# A minibinder meets a phosphohistidine phosphatase

We begin with a 73-residue minibinder that rests two helices and the long loop between them against a phosphohistidine phosphatase from Algoriphagus.

Starting design: QTPDEVQELFKDMIEEFRAAGDIPPGDVDPNQFDPNDPGFDPDLEVEDPDSLDPNSDAYYEYKFRQIYKELMQ

Target: MKKIILVRHAKSSWEKPFLRDHDRPLAERGIKAAPEMGKRLKSRNIEPDLILSSTAERAKSTAQLISKELQQSDALVRLDKNLYHASPPTLLSIIRKLPESLETVLLVGHNPGLNDLANQWGASLENLPTAAVYAVKANSTWTDFNADKVEFWFYDFPKNKA

Structure prediction before any mutation:
């Protein structure tokens, strides 16, 4: 059983507007939301084998905050530049290249690619919110991972308290 | 800073980003960002700025408005 948890990075900041998009940090709301979502994953007894994240600062920070709440080392967080604003075909290509020894993987990335992929897997989301998690299971290898083998697991997102 | 100086700074930034490979060739014409246009509104809201494509006109228009507000305050 292969398990993928899609994670949209938490809310980013525009307070330093000269920064390149890749370098924009989390906003204060995002810094609060990412640990909260990590706690919810912990309460579900989620123990990922890998947290694979876009290289963007906001995605990396989200992954690190979640990893900390899951009581995982930073070494479990790996960065992949191909996740930066990745399309659904690119996301699927990355998933299909995962080592077969891995069972549970968090994939931290961006909309619209994550939203579109979740909808290809049977969601009906107009907008996957920042810091949201959309999780599926498949009785498959990573190489053969596809929408026709995917079973919905859970969906969650931060409550709007800003 | 004047509106024209902000515009020139932003044009230079776009050309720097293009040279670095952040903006594809032929995308995002730097001359379109004009703070003197009658319809220019630096406070115009975007519902989900985190979803803007960093290669798009919409992204750079939003970025221009944020830079303008920062420099003109």

Every structure and binding outcome here comes from computational prediction, with nothing measured.

The binder's second helix lies along a target loop bearing Trp14, Pro17 and Phe18, while its first helix meets the target's Phe18 and Arg20. From the connecting loop, Asp22, Asp48 and Asp50 form salt bridges with the target's Arg20, Arg8 and Arg24, respectively. We compare each variant with the baseline, meaning the best design so far.

## The second helix and the connecting loop

Take Q66M. The binder's Gln66, on the second helix, lies against the target's Trp14 and Pro17. The substitution is predicted to make it bind about the same, so the baseline stays. Methionine keeps Trp14 but lets go of Pro17, and its greasier side chain seems to buy nothing.

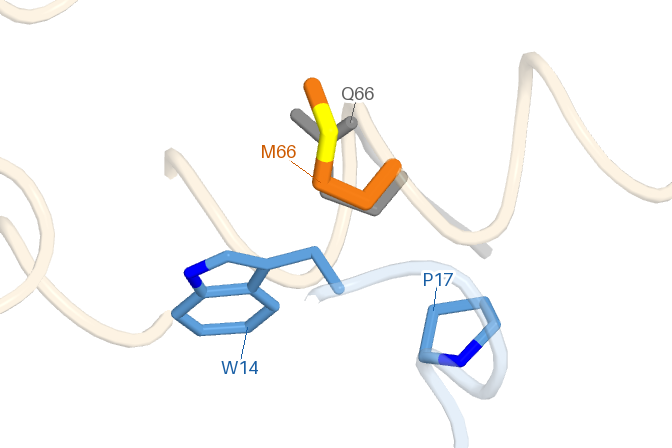
Q66M beside target Trp14 and Pro17, with the old side chain gray, the new one orange and the target's residues blue. The close-ups each come from a single predicted structure, whose polar contacts are dashed; the text follows the consensus of the predictions, so the two can differ.

D48E lengthens the loop aspartate that pairs with target Arg8 and hydrogen bonds to target Asn127. For this variant, the predicted strength of binding shrinks sharply. No reliable pose emerges, so we cannot inspect contacts. Since the charge is unchanged, aspartate's shorter reach probably matters.

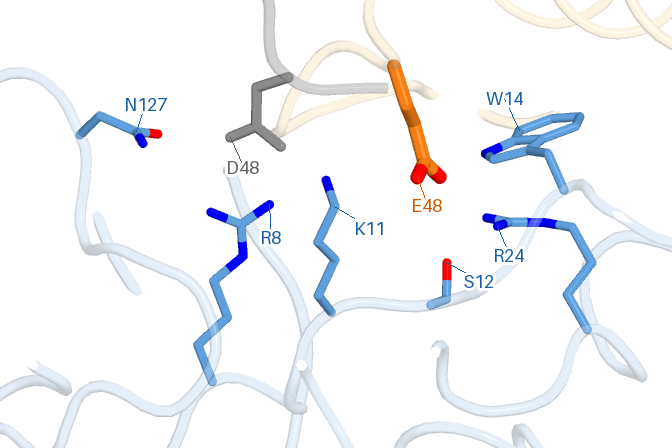
D48E laid onto the earlier design's pose, near target Arg8, Arg24 and Asn127.

P54L/E70N replaces a loop proline touching target Asp21 and His85, and a second-helix glutamate touching target Pro17. Modelled binding worsens. Leu54 trades His85 for the target's Tyr84, Asn70 keeps Pro17, and the binder's Asp50 leaves target Thr130, though new hydrogen bonds appear elsewhere. Losing proline's stiffness may unsettle the loop, but we cannot separate the two substitutions.

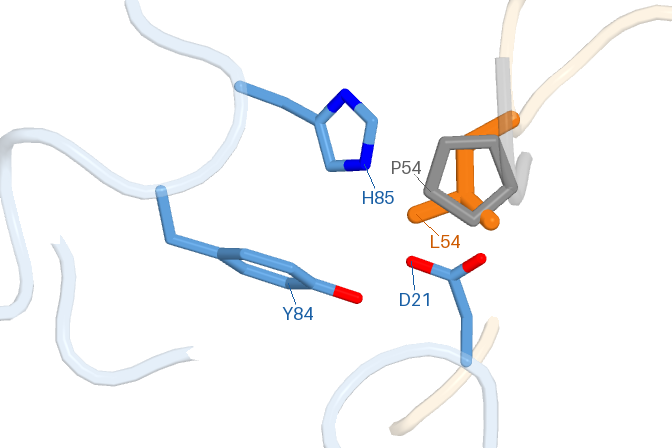
P54L with target Asp21, Tyr84 and His85.

Now consider Y62R, on the second helix, where the tyrosine leans on target Trp14. This is expected to make the design bind worse. Arginine still reaches Trp14, while target Phe18 gains the binder's Met13 and loses its Leu71. A flexible, charged chain is plausibly a poorer partner for this tryptophan than an aromatic ring.

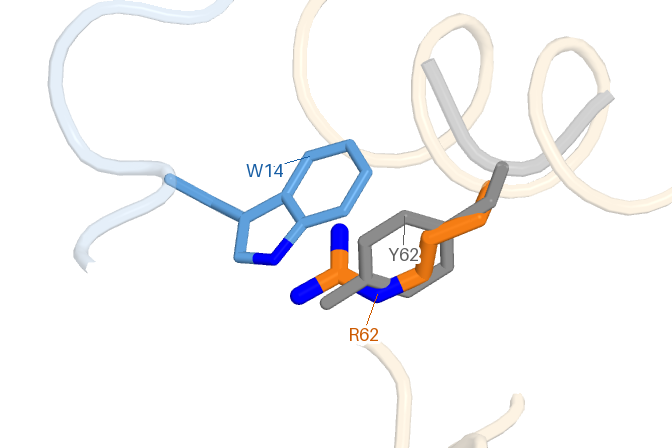
Y62R next to target Trp14.

P49H/Y59G changes a loop proline that grazes target Trp14 and a second-helix tyrosine that sits against target Trp14 and Asp21. The computed strength of binding falls steeply. His49 adds hydrogen bonds to the target's Lys11 and Trp14, but Gly59 holds no lasting contact. Glycine removes a large ring and tends to loosen helices, making it the likelier culprit, though the proline is gone too.

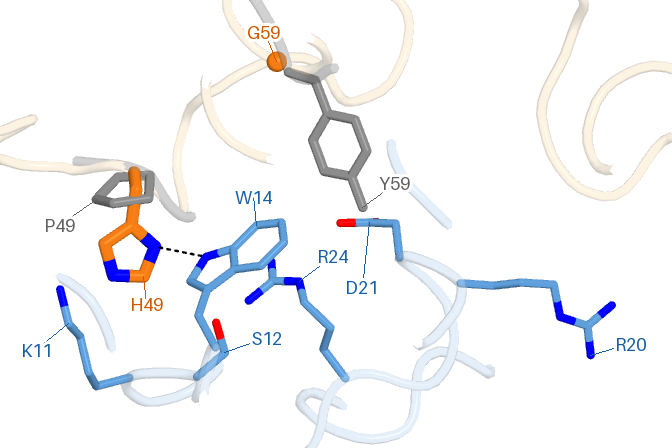
P49H/Y59G among target Lys11, Trp14 and Asp21.

S51A/Y59F removes two hydroxyls. The binder's Ser51, in the loop, brushes target Arg8, Asn111 and Pro112, and its Tyr59 meets target Trp14 and Asp21. Predicted binding with this pair worsens. Both replacements keep the same neighbors, so the contacts offer no explanation, and either hydroxyl could matter.

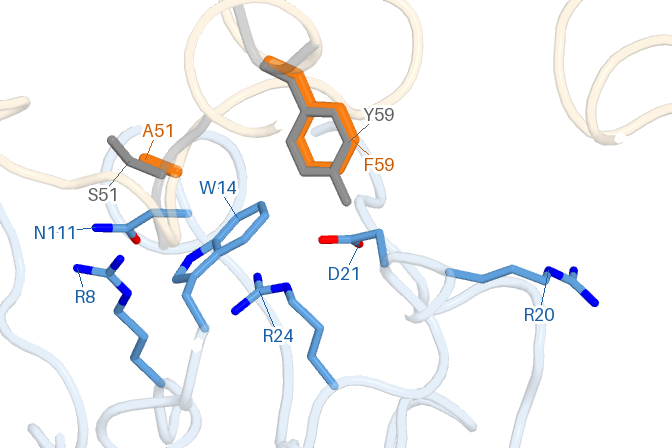
S51A/Y59F with target Arg8, Trp14, Asp21 and Asn111.

## Around the target's Phe18 and Arg20

On the first helix, L9Y replaces a leucine that touches target Phe18. The prediction is that it binds much as before, and we keep the baseline. Tyrosine also meets Phe18, as the binder's Glu70 now does, suggesting room for a ring but little reward for one.

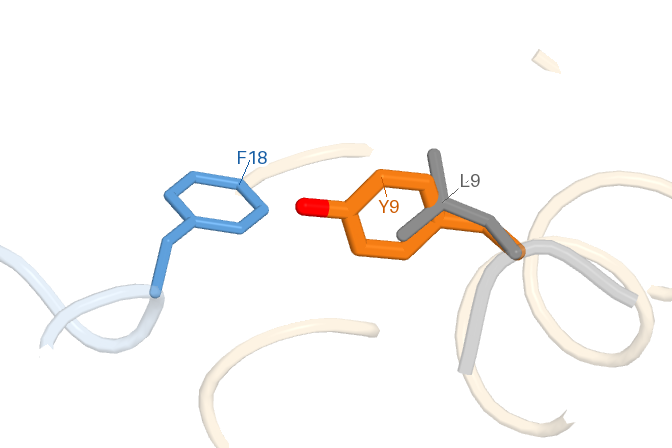
L9Y beside target Phe18.

D22W puts tryptophan in place of the loop aspartate paired with target Arg20. Here the expected strength of binding shrinks drastically, and the binder cannot be placed with confidence. The lost negative charge, the added bulk, or both could be responsible.

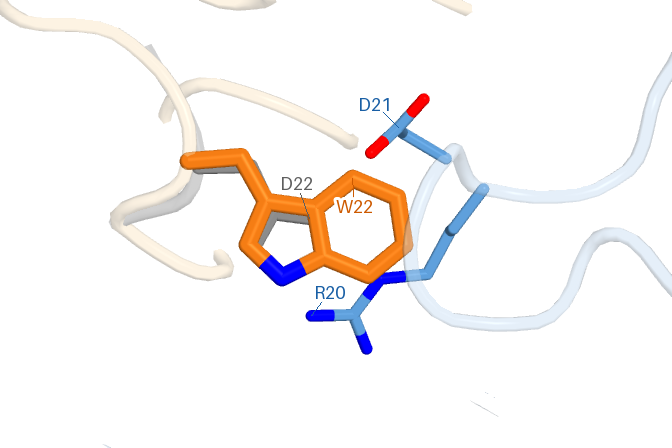
D22W superimposed on the earlier design's pose, with target Arg20 and Asp21.

A20L/E70L involves both helices. The binder's Ala20 has no consistent partner on the target, and its Glu70 rests on target Pro17. Computed binding improves, and we carry both leucines forward as the baseline. Leu20 now reaches target Arg20, perhaps along the nonpolar stem of its side chain, while Leu70 offers Pro17 a hydrophobic neighbor. Either or both may supply the gain.

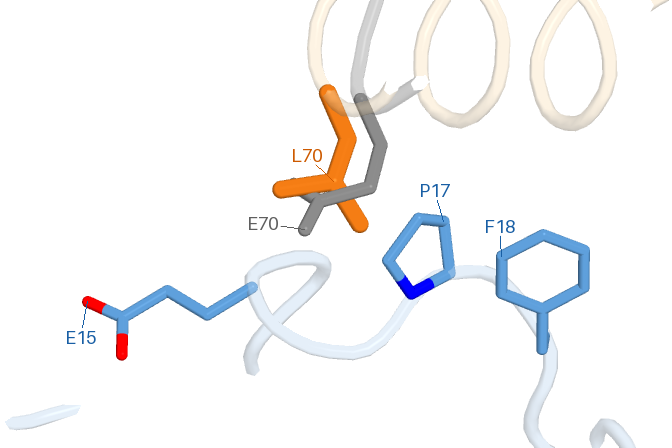
E70L near target Glu15, Pro17 and Phe18.

## Between the target's Trp14 and Asp21

D22P/Y59F alters the aspartate that bridges to target Arg20 and the tyrosine against target Trp14 and Asp21. Together they are predicted to make the design bind worse. Phe59 keeps its partners, but the salt bridge disappears, and the binder's Pro22 instead meets the target's His22 and Tyr84. That packing apparently fails to repay what the pair removes.

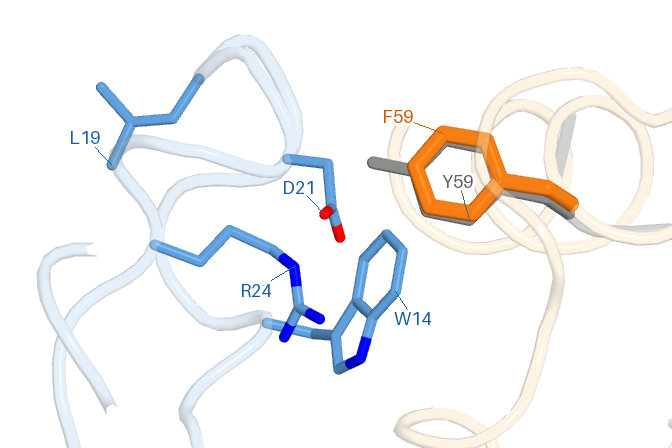
Y59F, from D22P/Y59F, with target Trp14, Leu19, Asp21 and Arg24.

What about Y59F alone, at that same contact with target Trp14 and Asp21? The modelled strength of binding shrinks. The ring still touches both, which points to the hydroxyl. Tyr59 hydrogen bonds to Asp21 in some other variants, so a polar role is plausible, although the baseline's contacts do not establish it.

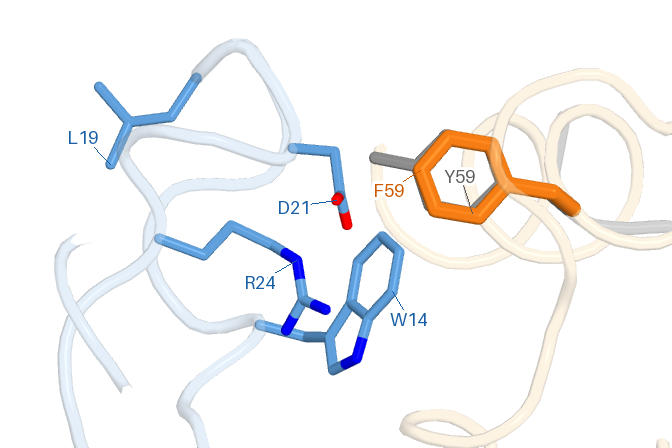
Y59F alone, amid target Trp14, Leu19, Asp21 and Arg24.

Y59W offers target Trp14 and Asp21 a larger ring system in place of the tyrosine. Predicted binding worsens greatly. Trp59 retains both neighbors, but the binder's Pro54 loses Asp21, and its Asp50 leaves target Thr130 while gaining a backbone hydrogen bond to target Arg8. The extra bulk may be displacing the loop.

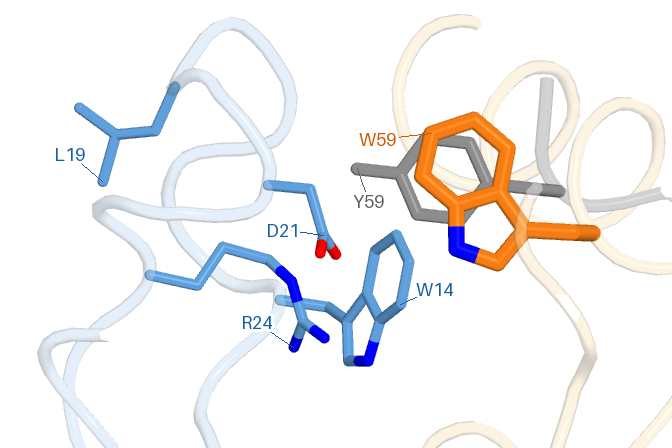
Y59W with target Trp14, Leu19, Asp21 and Arg24.

## The target's His85 patch and the neighboring helix contacts

D53Q neutralizes a loop aspartate that has no regular contact with the target. This is computed to make the design bind better, so Gln53 joins the two leucines in the baseline. It only skims the target's His85, Asn111 and Pro112, which hardly explains the gain. Shedding a charge from an acid-rich loop may help.

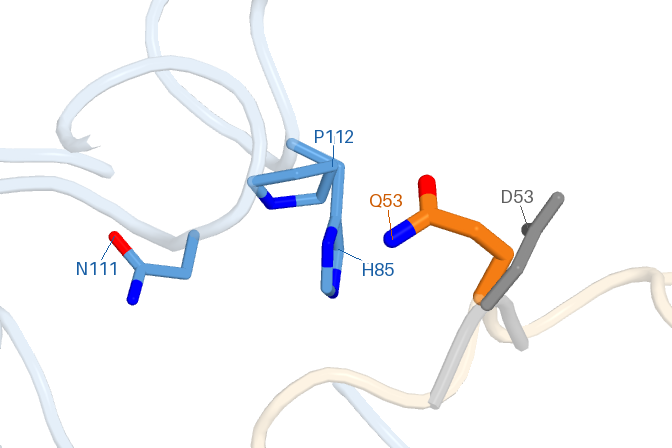
D53Q facing target His85, Asn111 and Pro112.

I23L/Q66M changes a loop isoleucine with no persistent target contact, along with the glutamine on target Trp14 and Pro17. For this variant, the predicted strength of binding drops. Met66 keeps both partners and Leu23 finds none. The binder's Gln53 gains a hydrogen bond to the backbone of target Asn111, but its Ser51 loses one that the baseline makes to target Arg8. Q66M was neutral earlier, which casts suspicion on I23L, though the baseline has since changed.

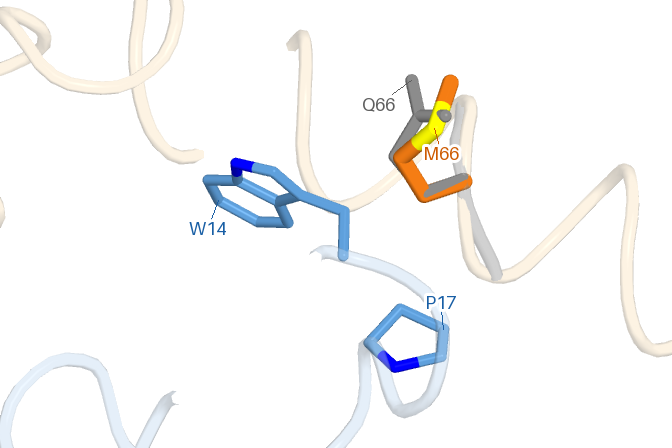
Q66M, from I23L/Q66M, beside target Trp14 and Pro17.

In L52Y/Y62E, the old loop leucine lightly contacts target His85 and the old tyrosine lies on target Trp14. Expected binding worsens severely. The replacements keep those neighbors, yet the binder's Leu20, Asp50 and Ser51 lose their contacts with target Arg20, Thr130 and Arg8, respectively. As with Y62R, swapping a ring for a charge may be costly, but Tyr52 could contribute.

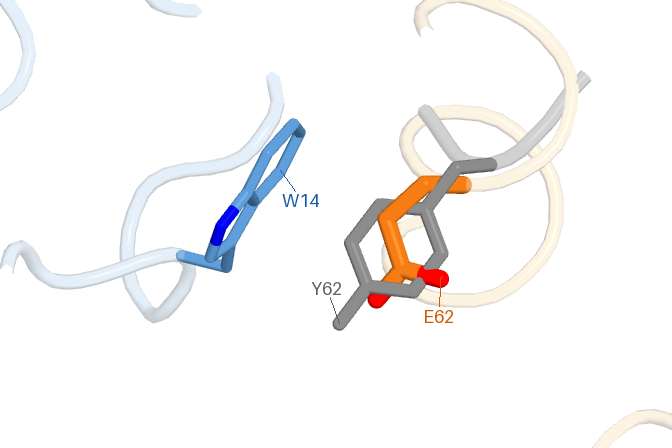
Y62E next to target Trp14.

Q53L/L71R replaces the glutamine skimming the target's His85 patch and a second-helix leucine on target Phe18. The design is predicted to bind about as well, leaving the baseline in place. Leu53 settles against target His85 and Pro112, and Arg71 still meets Phe18. Both may be tolerated, or a gain may cancel a loss.

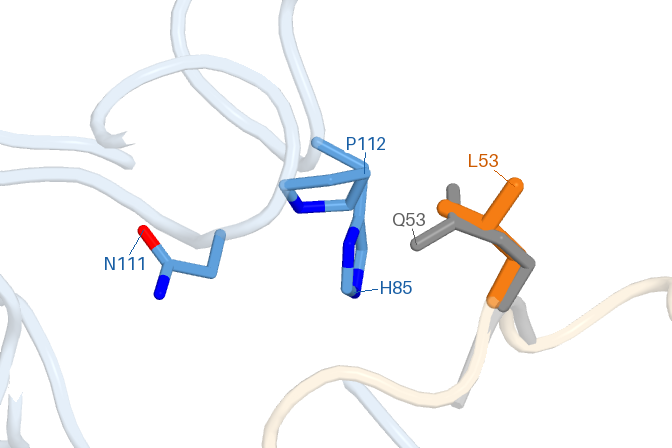
Q53L with target His85, Asn111 and Pro112.

L20M/Q66G changes the leucine against target Arg20 and the glutamine against target Trp14 and Pro17. The computed strength of binding shrinks. Met20 only grazes Arg20, Gly66 only grazes Pro17, and the binder's Lys63 loses Trp14. Thinner packing along the helices probably outweighs new loop contacts with target Tyr84 and His85, though neither substitution is tested alone.

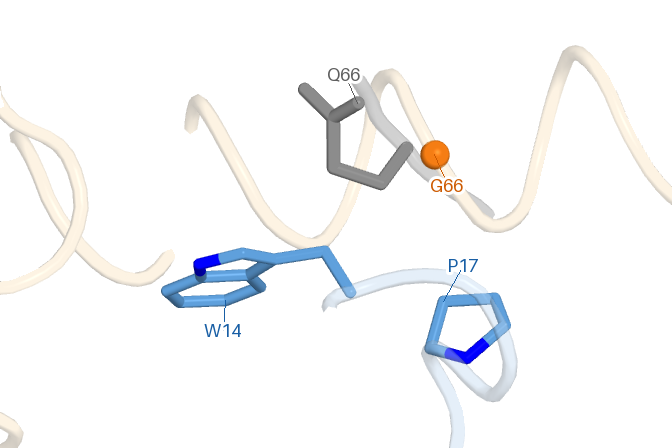
Q66G near target Trp14 and Pro17.

D22M/P54K replaces the aspartate paired with target Arg20 and the proline on target Asp21 and His85. Modelled binding worsens dramatically, and there is no trustworthy pose to examine. Losing the salt bridge would fit the other substitutions at position 22, and a more flexible loop could add to the cost.

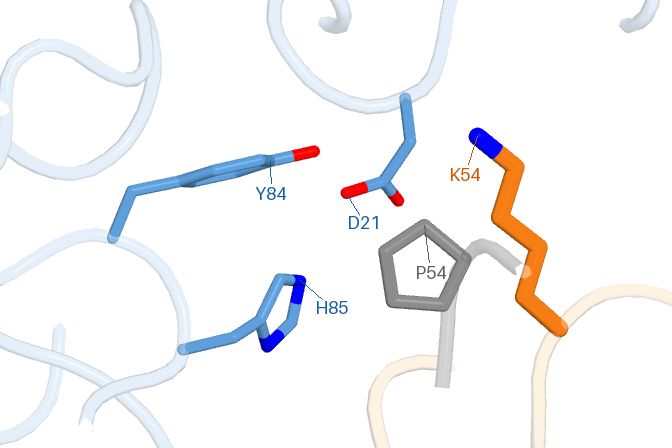
P54K with target Asp21, Tyr84 and His85.

## The interface as a whole

The best design overall carries A20L/D53Q/E70L. It is predicted to bind better than the starting design, with a confidently modelled interface.

Final design: QTPDEVQELFKDMIEEFRALGDIPPGDVDPNQFDPNDPGFDPDLEVEDPDSLQPNSDAYYEYKFRQIYKLLMQ

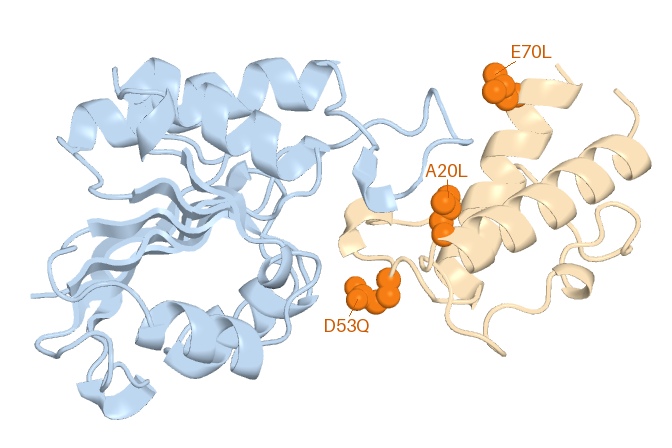
The final complex, with the target pale blue, the binder pale orange and the side chains that differ from the start as orange spheres.

So what does this target want? The predictions favor short acidic side chains facing its arginines: the binder's Asp22 for Arg20, and Asp48 for Arg8, where even glutamate fares badly. The binder's Asp50 engages target Arg24 and Ser12, and its Lys63 hydrogen bonds to the backbone of target Pro17 and Leu19, though neither is varied here.

Around target Trp14, the predictions favor tyrosines at binder positions 59 and 62, with both size and hydroxyl apparently mattering at 59. They also favor leucines at 20 and 70, judged as a pair, against target Arg20 and Pro17, and glutamine over aspartate at 53. Binder position 9 tolerates tyrosine and 66 tolerates methionine, without a clear gain.

They argue against giving up the aspartates at 22 and 48, altering Tyr59, or putting a charge at 62. More tentatively, because those substitutions come in pairs, they favor keeping the binder's Pro54 and avoiding glycine on the contact face of its second helix.